Interviewer: Let's start with the target surface this binder covers: two helices and a neighbouring strand, rich in acids and aromatic rings, with a few basic residues between them. The target is a RelE/ParE family toxin from Actinomycetes, the toxin half of a bacterial toxin-antitoxin pair. The binder is a nanobody. Here are the two starting sequences, each numbered straight along the chain shown rather than by an antibody scheme.

Target: MADVRFDSEPYVVYTELEKRVSSDLLAGIDDALDLLEEDPGDARVRRRSFRDGLWGIPVRDRIDDWLIVWEFHDTMPDAVVIRYLGTDPFA

Starting nanobody: EVQLVESGGGLVQPGGSLRLSCAASGFTFSDHVMSWVRQAPGKGLEWVSYIFGSSGRANYADSVKGRFTISRDNSKNTLYLQMNSLRAEDTASYYCARNSETGEGFDVWGQGTLVTVSS

Here is the predicted structure of the unmutated complex.
């Protein structure tokens, strides 16, 4: 299983989502992060590719689709880093 | 007033287990990421683990992965650290800390509880 870590900006976004009343968006984000933690090689966590080793996971929302962008940590084996969490800028 | 109070420290043999608790008051506990941070005698601070407010998603320092488990009970405003397979190098004062809103550091600290792992 991978250790899922957050950059500062996605960290803030995730904590802000947690403060809201329960939503399908947060549940979808958590499902995606659970898959990523279980197996970063799973095709469902590699739905988009931005450059070698930088992957995207689309998450559906009612108003705007969201995107998780992640890569392997450069110094910690078995760690992945969430580089972006937010509305999908390519939708 | 914002307070964090740790308990559960003590003397334990190598290979033993211990459960630390941290009682939180004076803020909306479920809104905050919480951490355990430790300081071995004569050493600097070492981050141990954190847990997100409601999701229960957690991260660990490599030195404790697979041995320590962070958890929280938001209905009791309490943070926990289950420590298994304890080693001499786990000897430290363990602090409960509230993560800053930016994720860069900690803005509230407890007084610490001492864990000594020794034969």
């Amino acid at each position: 299983m991978a250790d899922v870590r957050f950059d500062s900006e996605p960290y803030v976004v995730y904590t802000e989502l947690e403060k809201r009343v329960s939503s399908d968006l947060l549940a979808g984000i958590d499902d995606a992060l659970d898959l990523l933690e279980e197996d970063p090689g799973d095709a469902r966590v590699r739905r988009r590719s931005f450059r070698d080793g930088l992957w995207g996971i689309p998450v559906r929302d009612r108003i705007d689709d969201w995107l998780i962008v992640w890569e392997f940590h450069d110094t910690m084996p078995d760690a992945v880093v969430i580089r972006y969490l937010g509305t999908d800028p390519f939708a | 007033e914002v307070q964090l109070v740790e308990s559960g420290g003590g003397l334990v043999q190598p290979g033993g287990s211990l459960r630390l608790s941290c009682a939180a008051s004076g803020f909306t506990f479920s809104d905050h990421v919480m951490s355990w941070v430790r300081q071995a005698p004569g050493k600097g601070l070492e981050w141990v683990s954190y847990i997100f407010g409601s999701s229960g998603r957690a991260n660990y320092a490599d030195s404790v992965k697979g041995r320590f488990t962070i958890s929280r009970d938001n209905s009791k405003n309490t943070l926990y650290l289950q420590m298994n397979s304890l080693r001499a190098e786990d000897t430290a004062s363990y602090y409960c800390a509230r993560n800053s809103e930016t994720g860069e550091g900690f803005d509230v600290w407890g007084q610490g509880t001492l864990v000594t792992v020794s034969s």

How does the starting design sit on that surface?

Designer: Everything here is computed, not measured: a model predicts each complex, and each effect comes from comparing its interface scores. In the starting model, CDR2 does most of the touching. Phe52 lies among the target's Phe6, Tyr11, Tyr14, Thr15 and Glu18. Arg57 forms salt bridges with the target's Asp30 and Asp34, and Asn59 reaches the strand at Asp3 and Val4. From CDR3, Glu101 pairs with the target's Lys19. This design is our first reference.

Interviewer: Take the CDR3 substitution Thr102Val. What is Thr102 doing beforehand?

Designer: Very little. It grazes the target's Ser8, Tyr11 and Val12. The mutant ranks worse than the reference, which therefore stays. The model does not settle on a binding pose it trusts, so there are no new contacts to read. Valine gives up threonine's hydroxyl, but the old contacts are too slight to explain the drop.

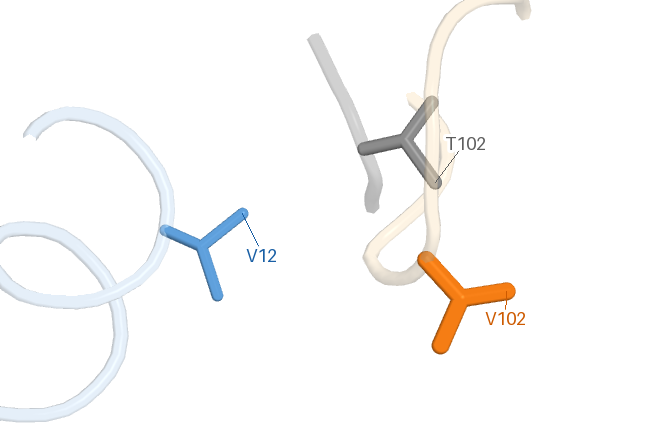
Thr102Val beside the target's Val12, with the old side chain in gray, the new one in orange and the target in blue. These views use one predicted model apiece and draw its polar contacts as dashes; the text counts only contacts that most of the models share.

Interviewer: Next is a double mutant, Asp31Trp/Thr102Asp, which changes CDR1 and CDR3 together. What do those two residues touch?

Designer: Asp31 rests against the target's Lys19, and Thr102 has only the light contacts just described. The pair is expected to enhance affinity, and this mutant becomes the reference. Trp31 still lies against Lys19, while Asp102 merely brushes Val12. A large aromatic side chain can cover more of a lysine's carbon chain, which may help. The two substitutions arrive together, though, so neither can claim the credit.

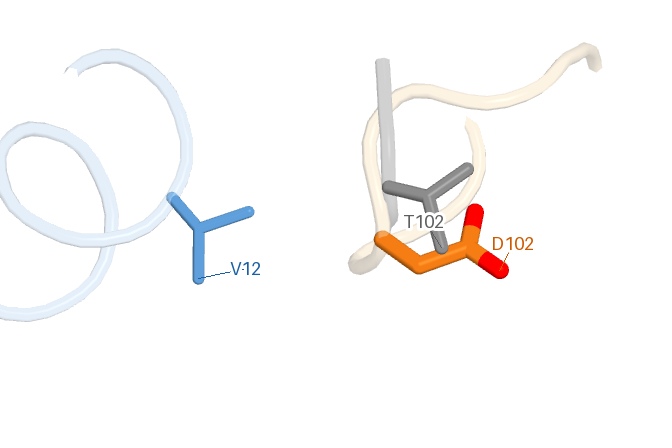
Thr102Asp, one half of the double mutant, beside the target's Val12.

Interviewer: Now Asn59Thr, near the end of CDR2. What does the asparagine hold?

Designer: Its side chain hydrogen-bonds to the target's Asp3 and to the backbone of Val4. The substitution is predicted to be harmless: it ranks level with the reference, which is kept. Thr59 loses both hydrogen bonds and rests against the target's Arg5 instead. Presumably the new contact roughly makes up for the lost ones.

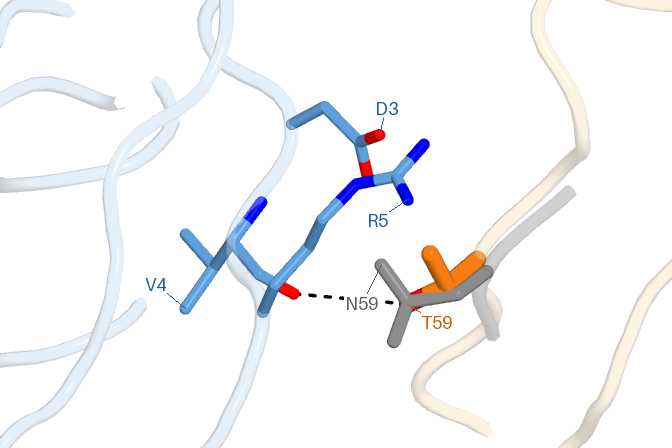
Asn59Thr at the target's strand, near Asp3, Val4 and Arg5.

Interviewer: Arg57His is also in CDR2. What is at stake there?

Designer: Arg57 forms salt bridges with the target's Asp30 and Asp34, hydrogen-bonds to the backbone of Asp30 and packs against Leu33. Against the reference, the histidine mutant ranks far worse and is dropped. The model no longer offers a dependable pose. Histidine is shorter and mostly uncharged at neutral pH, so it is probably a poor partner for two acids.

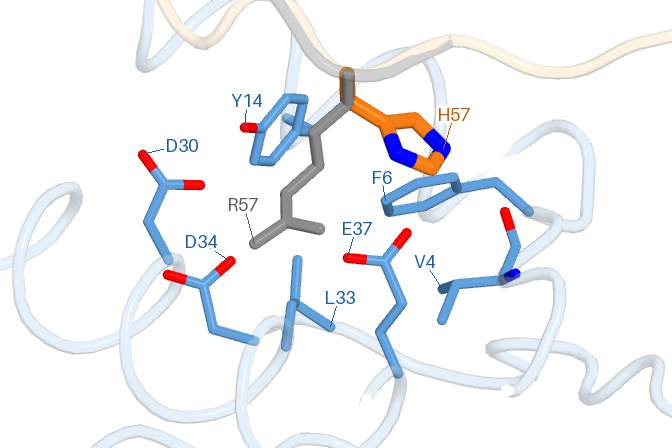
Arg57His laid onto the earlier pose, near the target's Asp30, Leu33 and Asp34.

Interviewer: And Phe52Leu, at the centre of CDR2?

Designer: Phe52 touches more of the target than any other binder residue: Phe6, Tyr11, Tyr14, Thr15 and Glu18. Replacing it with leucine is predicted to impair binding severely, so the reference holds. No trustworthy pose comes back. Leucine is also greasy, but it is smaller and has no ring, which likely leaves this aromatic patch poorly filled.

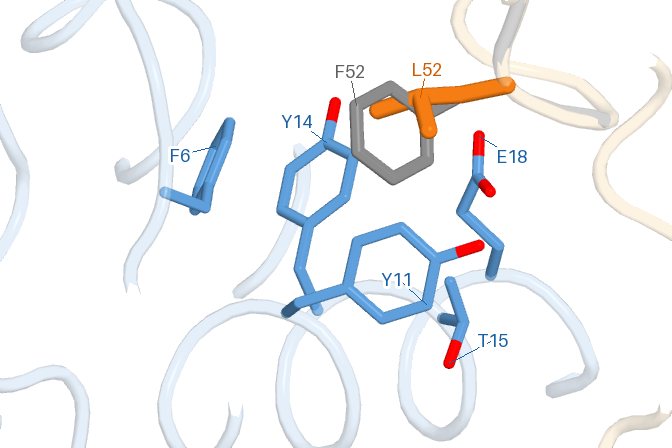
Phe52Leu laid onto the earlier pose, among the target's Phe6, Tyr11, Tyr14, Thr15 and Glu18.

Interviewer: Two positions along is Ser54Trp. What does the serine contribute?

Designer: Ser54 hydrogen-bonds to the target's Glu18 through both its backbone and its side chain. The tryptophan mutant underperforms in silico by a wide margin, and the reference is unchanged. Once more the prediction gives no pose to rely on. The likely trouble is size: a bulky ring system replaces a small polar residue that sits close to the target.

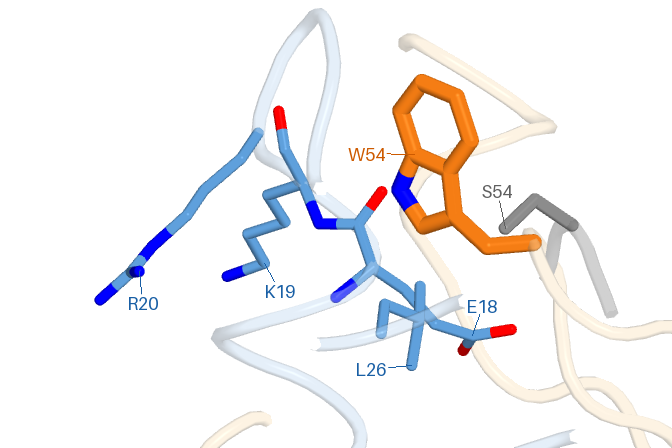
Ser54Trp laid onto the earlier pose, near the target's Glu18, Lys19, Arg20 and Leu26.

Interviewer: Back to position 59, this time with Asn59Pro. Does the reference still have the asparagine?

Designer: Yes, with its hydrogen bonds to the target's Asp3 and to the backbone of Val4. The proline mutant ranks worse, so Asn59 remains. The nanobody is modelled in a different place altogether, with Pro59 against the target's Phe50, Leu54 and Phe90. Proline restricts the backbone and cannot replace asparagine's side-chain hydrogen bonds, which may be why the original placement is lost.

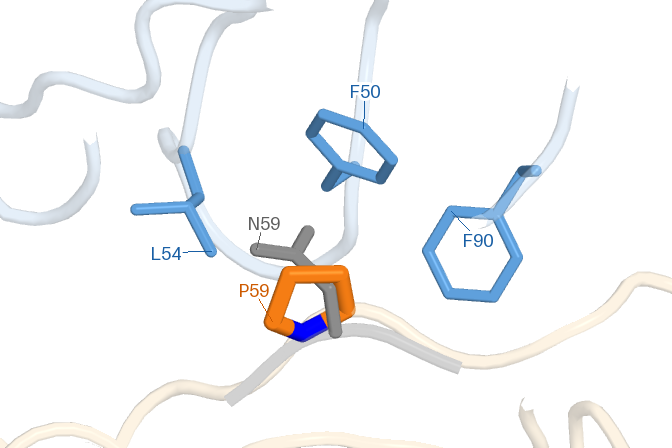
Asn59Pro in its shifted pose, near the target's Phe50, Leu54 and Phe90, with the old binder laid on.

Interviewer: Position 52 comes up again, now as Phe52Gly. What would be removed?

Designer: The entire side chain, and with it the packing on the target's Phe6, Tyr11, Tyr14, Thr15 and Glu18. This substitution is predicted to be very harmful, and the reference stands. The model has no confidence in where the mutant binds. Glycine has nothing to put among those residues, so the loss of aromatic surface is the probable cause.

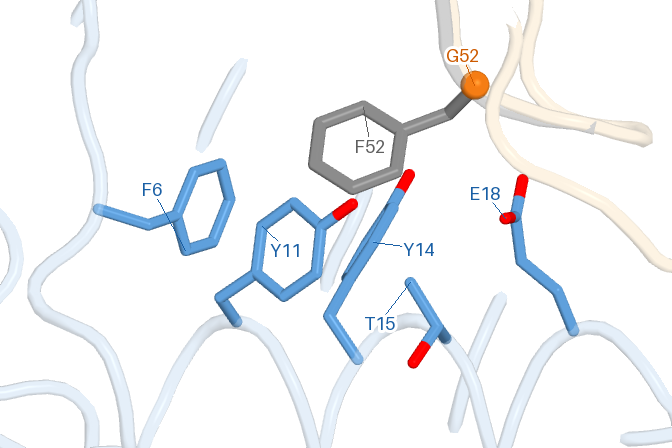
Phe52Gly laid onto the earlier pose, among the target's Phe6, Tyr11, Tyr14, Thr15 and Glu18.

Interviewer: In CDR3, Glu101Tyr swaps an acid for an aromatic. What surrounds the glutamate?

Designer: It has a salt bridge with the target's Lys19, but it also sits near Glu16, a like charge. The tyrosine mutant is expected to reduce affinity greatly, and the reference keeps Glu101. No reliable pose emerges. Tyrosine removes the repulsion from Glu16, but it also gives up the charge that pairs with Lys19, and that loss seems to matter more.

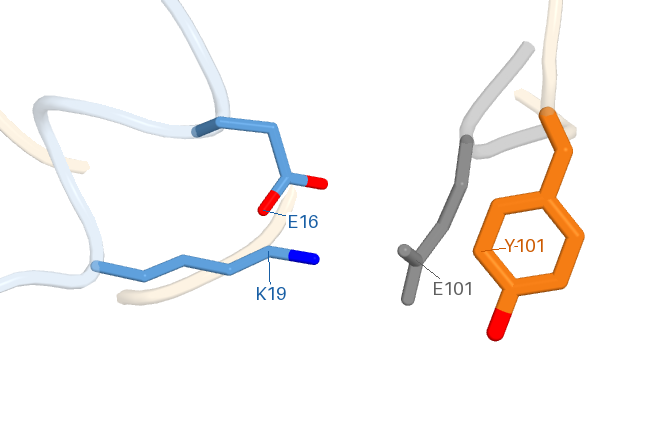
Glu101Tyr laid onto the earlier pose, between the target's Glu16 and Lys19.

Interviewer: Then Ser55Asn in CDR2. What does Ser55 hold on to?

Designer: Its side chain hydrogen-bonds to the target's Tyr14 and Glu18, its backbone also bonds to Glu18, and it packs on Tyr14. With asparagine the design ranks worse, and the reference is retained. Asn55 turns to the target's Asp30, packing there and forming a hydrogen bond. One neutral contact with Asp30 may not repay what is lost at Tyr14 and Glu18.

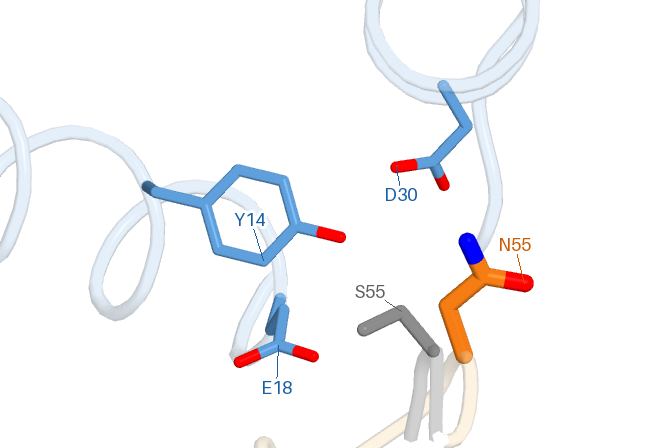
Ser55Asn near the target's Tyr14, Glu18 and Asp30.

Interviewer: Another double mutant: Tyr50Val/Asp102Leu. What do those residues touch in the reference?

Designer: Not much. Tyr50 grazes the target's Phe6 and Tyr11, and Asp102 grazes Val12. Even so, the pair ranks far worse, and the reference carries on. The model cannot place this mutant with confidence. Such slight contacts don't account for so large a fall, and with both residues changed at once, the blame can't be assigned.

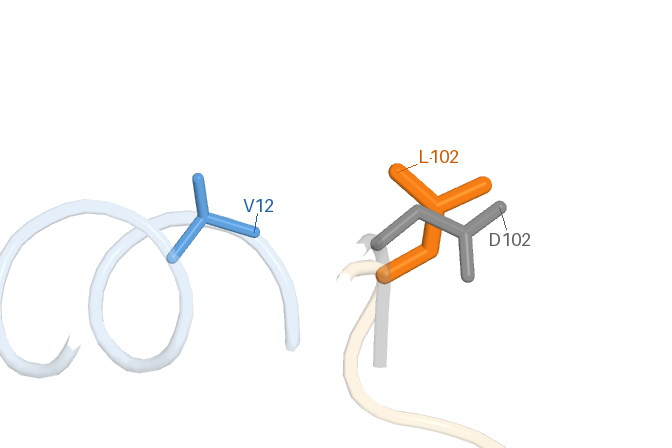
Asp102Leu, one half of the double mutant, beside the target's Val12.

Interviewer: Position 55 returns with Ser55Lys. The serine's contacts are the same as before?

Designer: They are: Tyr14 and Glu18 on the target. The lysine mutant outperforms the reference in silico and takes its place. Lys55 keeps the backbone hydrogen bond to Glu18 and packs on Asp30, while the serine's side-chain bonds disappear. Asparagine also reaches Asp30, but lysine brings a positive charge to that acidic spot, which plausibly makes the difference.

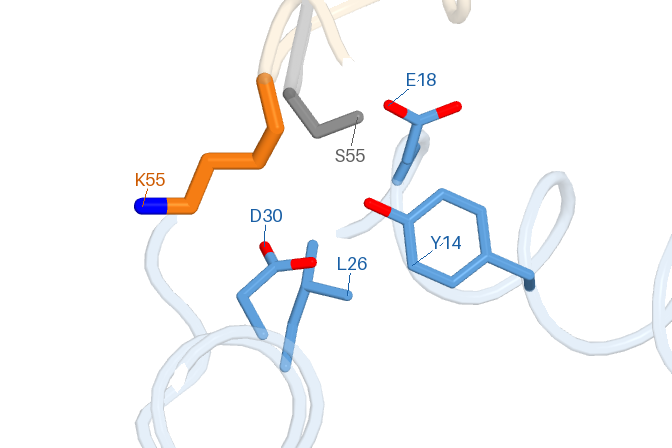
Ser55Lys near the target's Tyr14, Glu18, Leu26 and Asp30.

Interviewer: With Lys55 in place, next is Ser54Lys, right beside it. What is Ser54 doing now?

Designer: It packs on the target's Glu18 and hydrogen-bonds to it through both backbone and side chain. The substitution makes no real difference to the ranking, so the reference keeps its serine. Lys54 retains the backbone bond and the packing, and its side chain now bonds to Glu18's backbone. Elsewhere, the binder's Arg57 gains a hydrogen bond to the target's Tyr14, and the binder's Asp62 no longer crowds the like-charged Asp3. Since the main Glu18 contacts survive, a neutral result is reasonable.

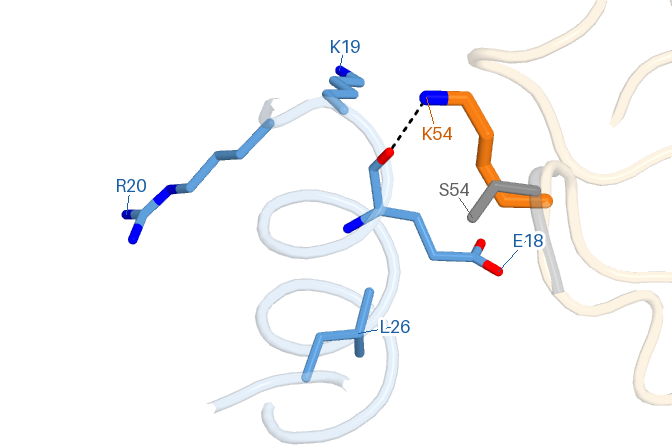
Ser54Lys near the target's Glu18, Lys19, Arg20 and Leu26.

Interviewer: Phe52Leu gets a second try, on this newer reference. Has the phenylalanine's setting changed?

Designer: No, it packs on the same five target residues: Phe6, Tyr11, Tyr14, Thr15 and Glu18. The mutant again ranks far worse, and Phe52 stays. As before, there is no pose worth trusting. The gains elsewhere don't make leucine acceptable here, which fits the idea that this pocket needs an aromatic ring's bulk.

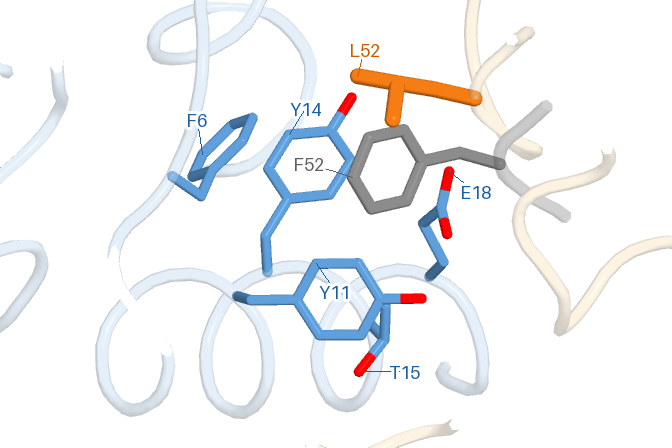
Phe52Leu on the newer reference, among the target's Phe6, Tyr11, Tyr14, Thr15 and Glu18.

Interviewer: Glu101Asp is a gentler change than the earlier tyrosine. What does it put at risk?

Designer: The salt bridge with the target's Lys19, since aspartate is shorter. Glu101 also still sits near the like-charged Glu16. In the predictions the mutant ties with the reference, which is left as it is. Asp101 only skims Val12 and Lys19, and the salt bridge is no longer seen. Keeping a negative charge near Lys19 may be enough, which would also fit tyrosine's failure.

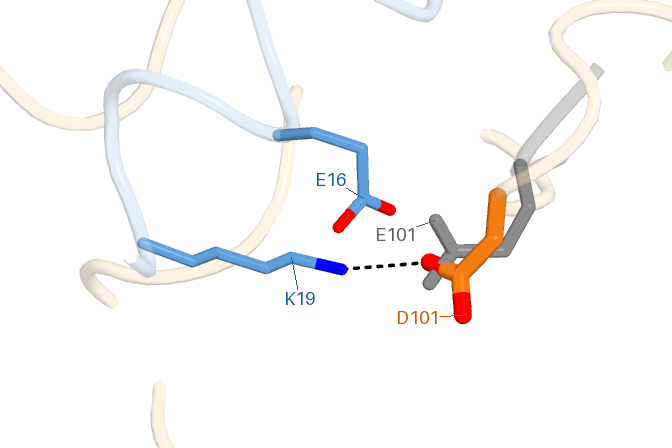
Glu101Asp near the target's Glu16 and Lys19.

Interviewer: Position 59 again, with Asn59Leu. What does the asparagine do in this reference?

Designer: Its side chain hydrogen-bonds to the backbone of the target's Val4; the earlier bond to Asp3 is absent. Leucine is predicted to improve binding, and this mutant is the new reference. Leu59 gives up the hydrogen bond and packs on Asp3 and Arg5. Its larger nonpolar side chain can probably cover more of Arg5's carbon chain than threonine does.

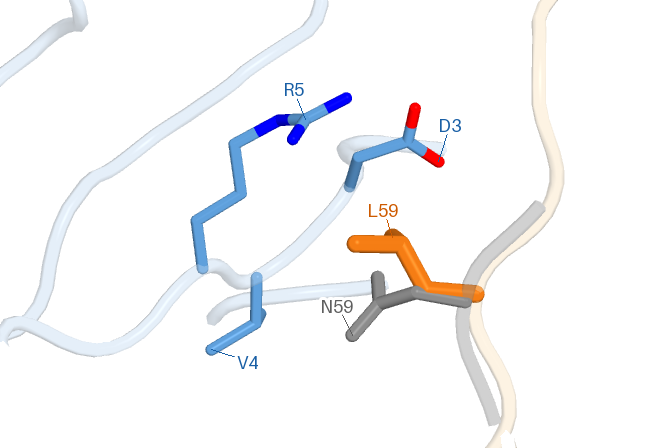
Asn59Leu at the target's strand, near Asp3, Val4 and Arg5.

Interviewer: Now a pair, Ser54Lys/Ser100Thr, in CDR2 and CDR3. What are the old contacts?

Designer: Ser54 packs on the target's Glu18 and holds it with a backbone hydrogen bond, while Ser100 just grazes Tyr11. Together the substitutions leave the ranking about where it was, so neither is adopted. Lys54 keeps both Glu18 contacts and adds a side-chain hydrogen bond to the backbone of Arg20. Thr100 grazes Tyr11 as the serine did. With so little disturbed, a level result is unsurprising, though the pair can't show what each change does alone.

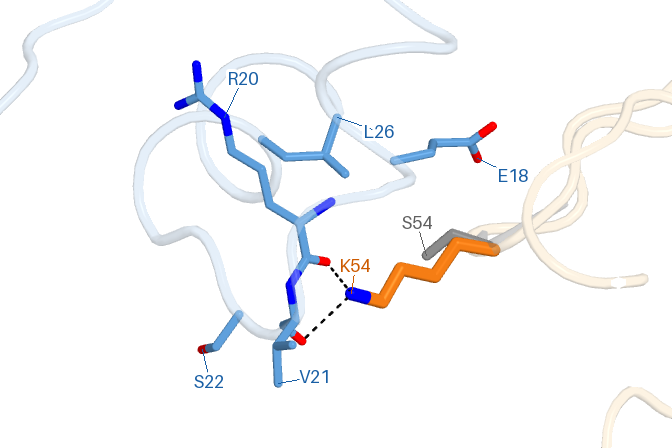
Ser54Lys, one half of the double mutant, near the target's Glu18, Arg20, Val21, Ser22 and Leu26.

Interviewer: Arg57Pro revisits the arginine. Are its contacts intact in the current reference?

Designer: Yes: salt bridges with the target's Asp30 and Asp34, a hydrogen bond to the backbone of Asp30, and packing on Leu33. Proline is predicted to be severely harmful, so Arg57 remains. The nanobody is modelled at another site, with Pro57 against the target's Leu54 and Arg83. Like histidine, proline can't supply arginine's full charge to the two acids, and that is the likeliest reason.

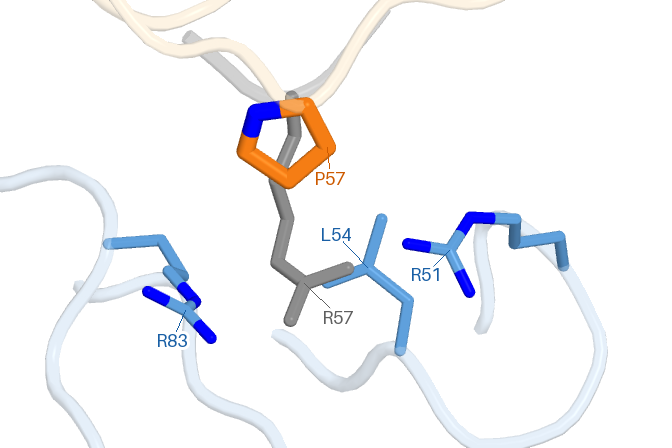
Arg57Pro in its shifted pose, near the target's Arg51, Leu54 and Arg83, with the old binder laid on.

Interviewer: And Asn99Leu, in CDR3?

Designer: Asn99 only grazes the target's Tyr11. The leucine mutant ranks worse, and the reference is kept. Yet the contacts look richer: Leu99 packs on Tyr11, and the neighbouring Ser100 gains a backbone hydrogen bond to it. Nothing in those contacts explains the decline.

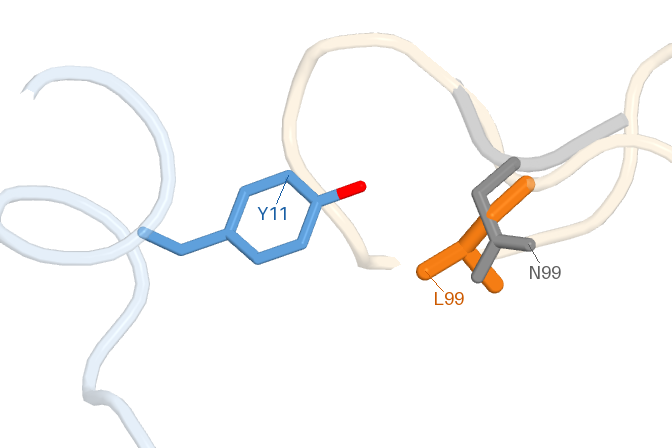
Asn99Leu against the target's Tyr11.

Interviewer: So which design finishes on top?

Designer: The one carrying Asp31Trp, Thr102Asp, Ser55Lys and Asn59Leu. It ranks far better than the starting design, though the model is only moderately confident in its interface. In this final model Lys55 also forms a salt bridge with the target's Asp34.

Final nanobody: EVQLVESGGGLVQPGGSLRLSCAASGFTFSWHVMSWVRQAPGKGLEWVSYIFGSKGRALYADSVKGRFTISRDNSKNTLYLQMNSLRAEDTASYYCARNSEDGEGFDVWGQGTLVTVSS

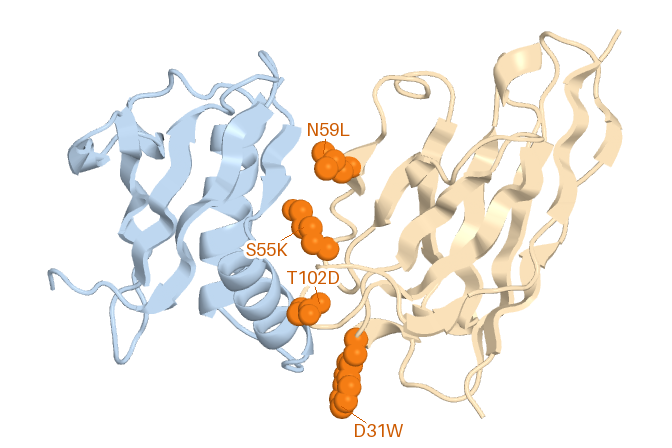
The whole final complex, with the target in pale blue, the nanobody in pale orange and the substituted side chains as orange spheres.

Interviewer: What does this target want from a binder, then?

Designer: The predictions favor a large aromatic at position 52, where phenylalanine fills the patch around Tyr11 and Tyr14; leucine and glycine both fail badly. They favor arginine at 57, facing Asp30 and Asp34, where neither histidine nor proline will do. Lysine at 55 suits the same acidic area, while asparagine there ranks worse than serine.

Interviewer: And around those positions?

Designer: At 59, next to Asp3 and Arg5, leucine ranks best. Asparagine and threonine are about equal, and proline is best avoided. At 54, beside Glu18, serine or lysine is tolerated, but tryptophan is not. At 101, near Lys19, the predictions favor an acid, either glutamate or aspartate, over tyrosine.

Less is certain elsewhere. Trp31 and Asp102 are tested only together, so their separate worth is unknown. Valine at 102 ranks worse in the starting design, and leucine there is tried only alongside Tyr50Val. Leucine at 99 is a useful caution: it adds contact with Tyr11 and still ranks worse. In short, the predictions favor matching charge and shape at the key positions over simply adding contacts, and only an experiment can show whether any of these designs binds.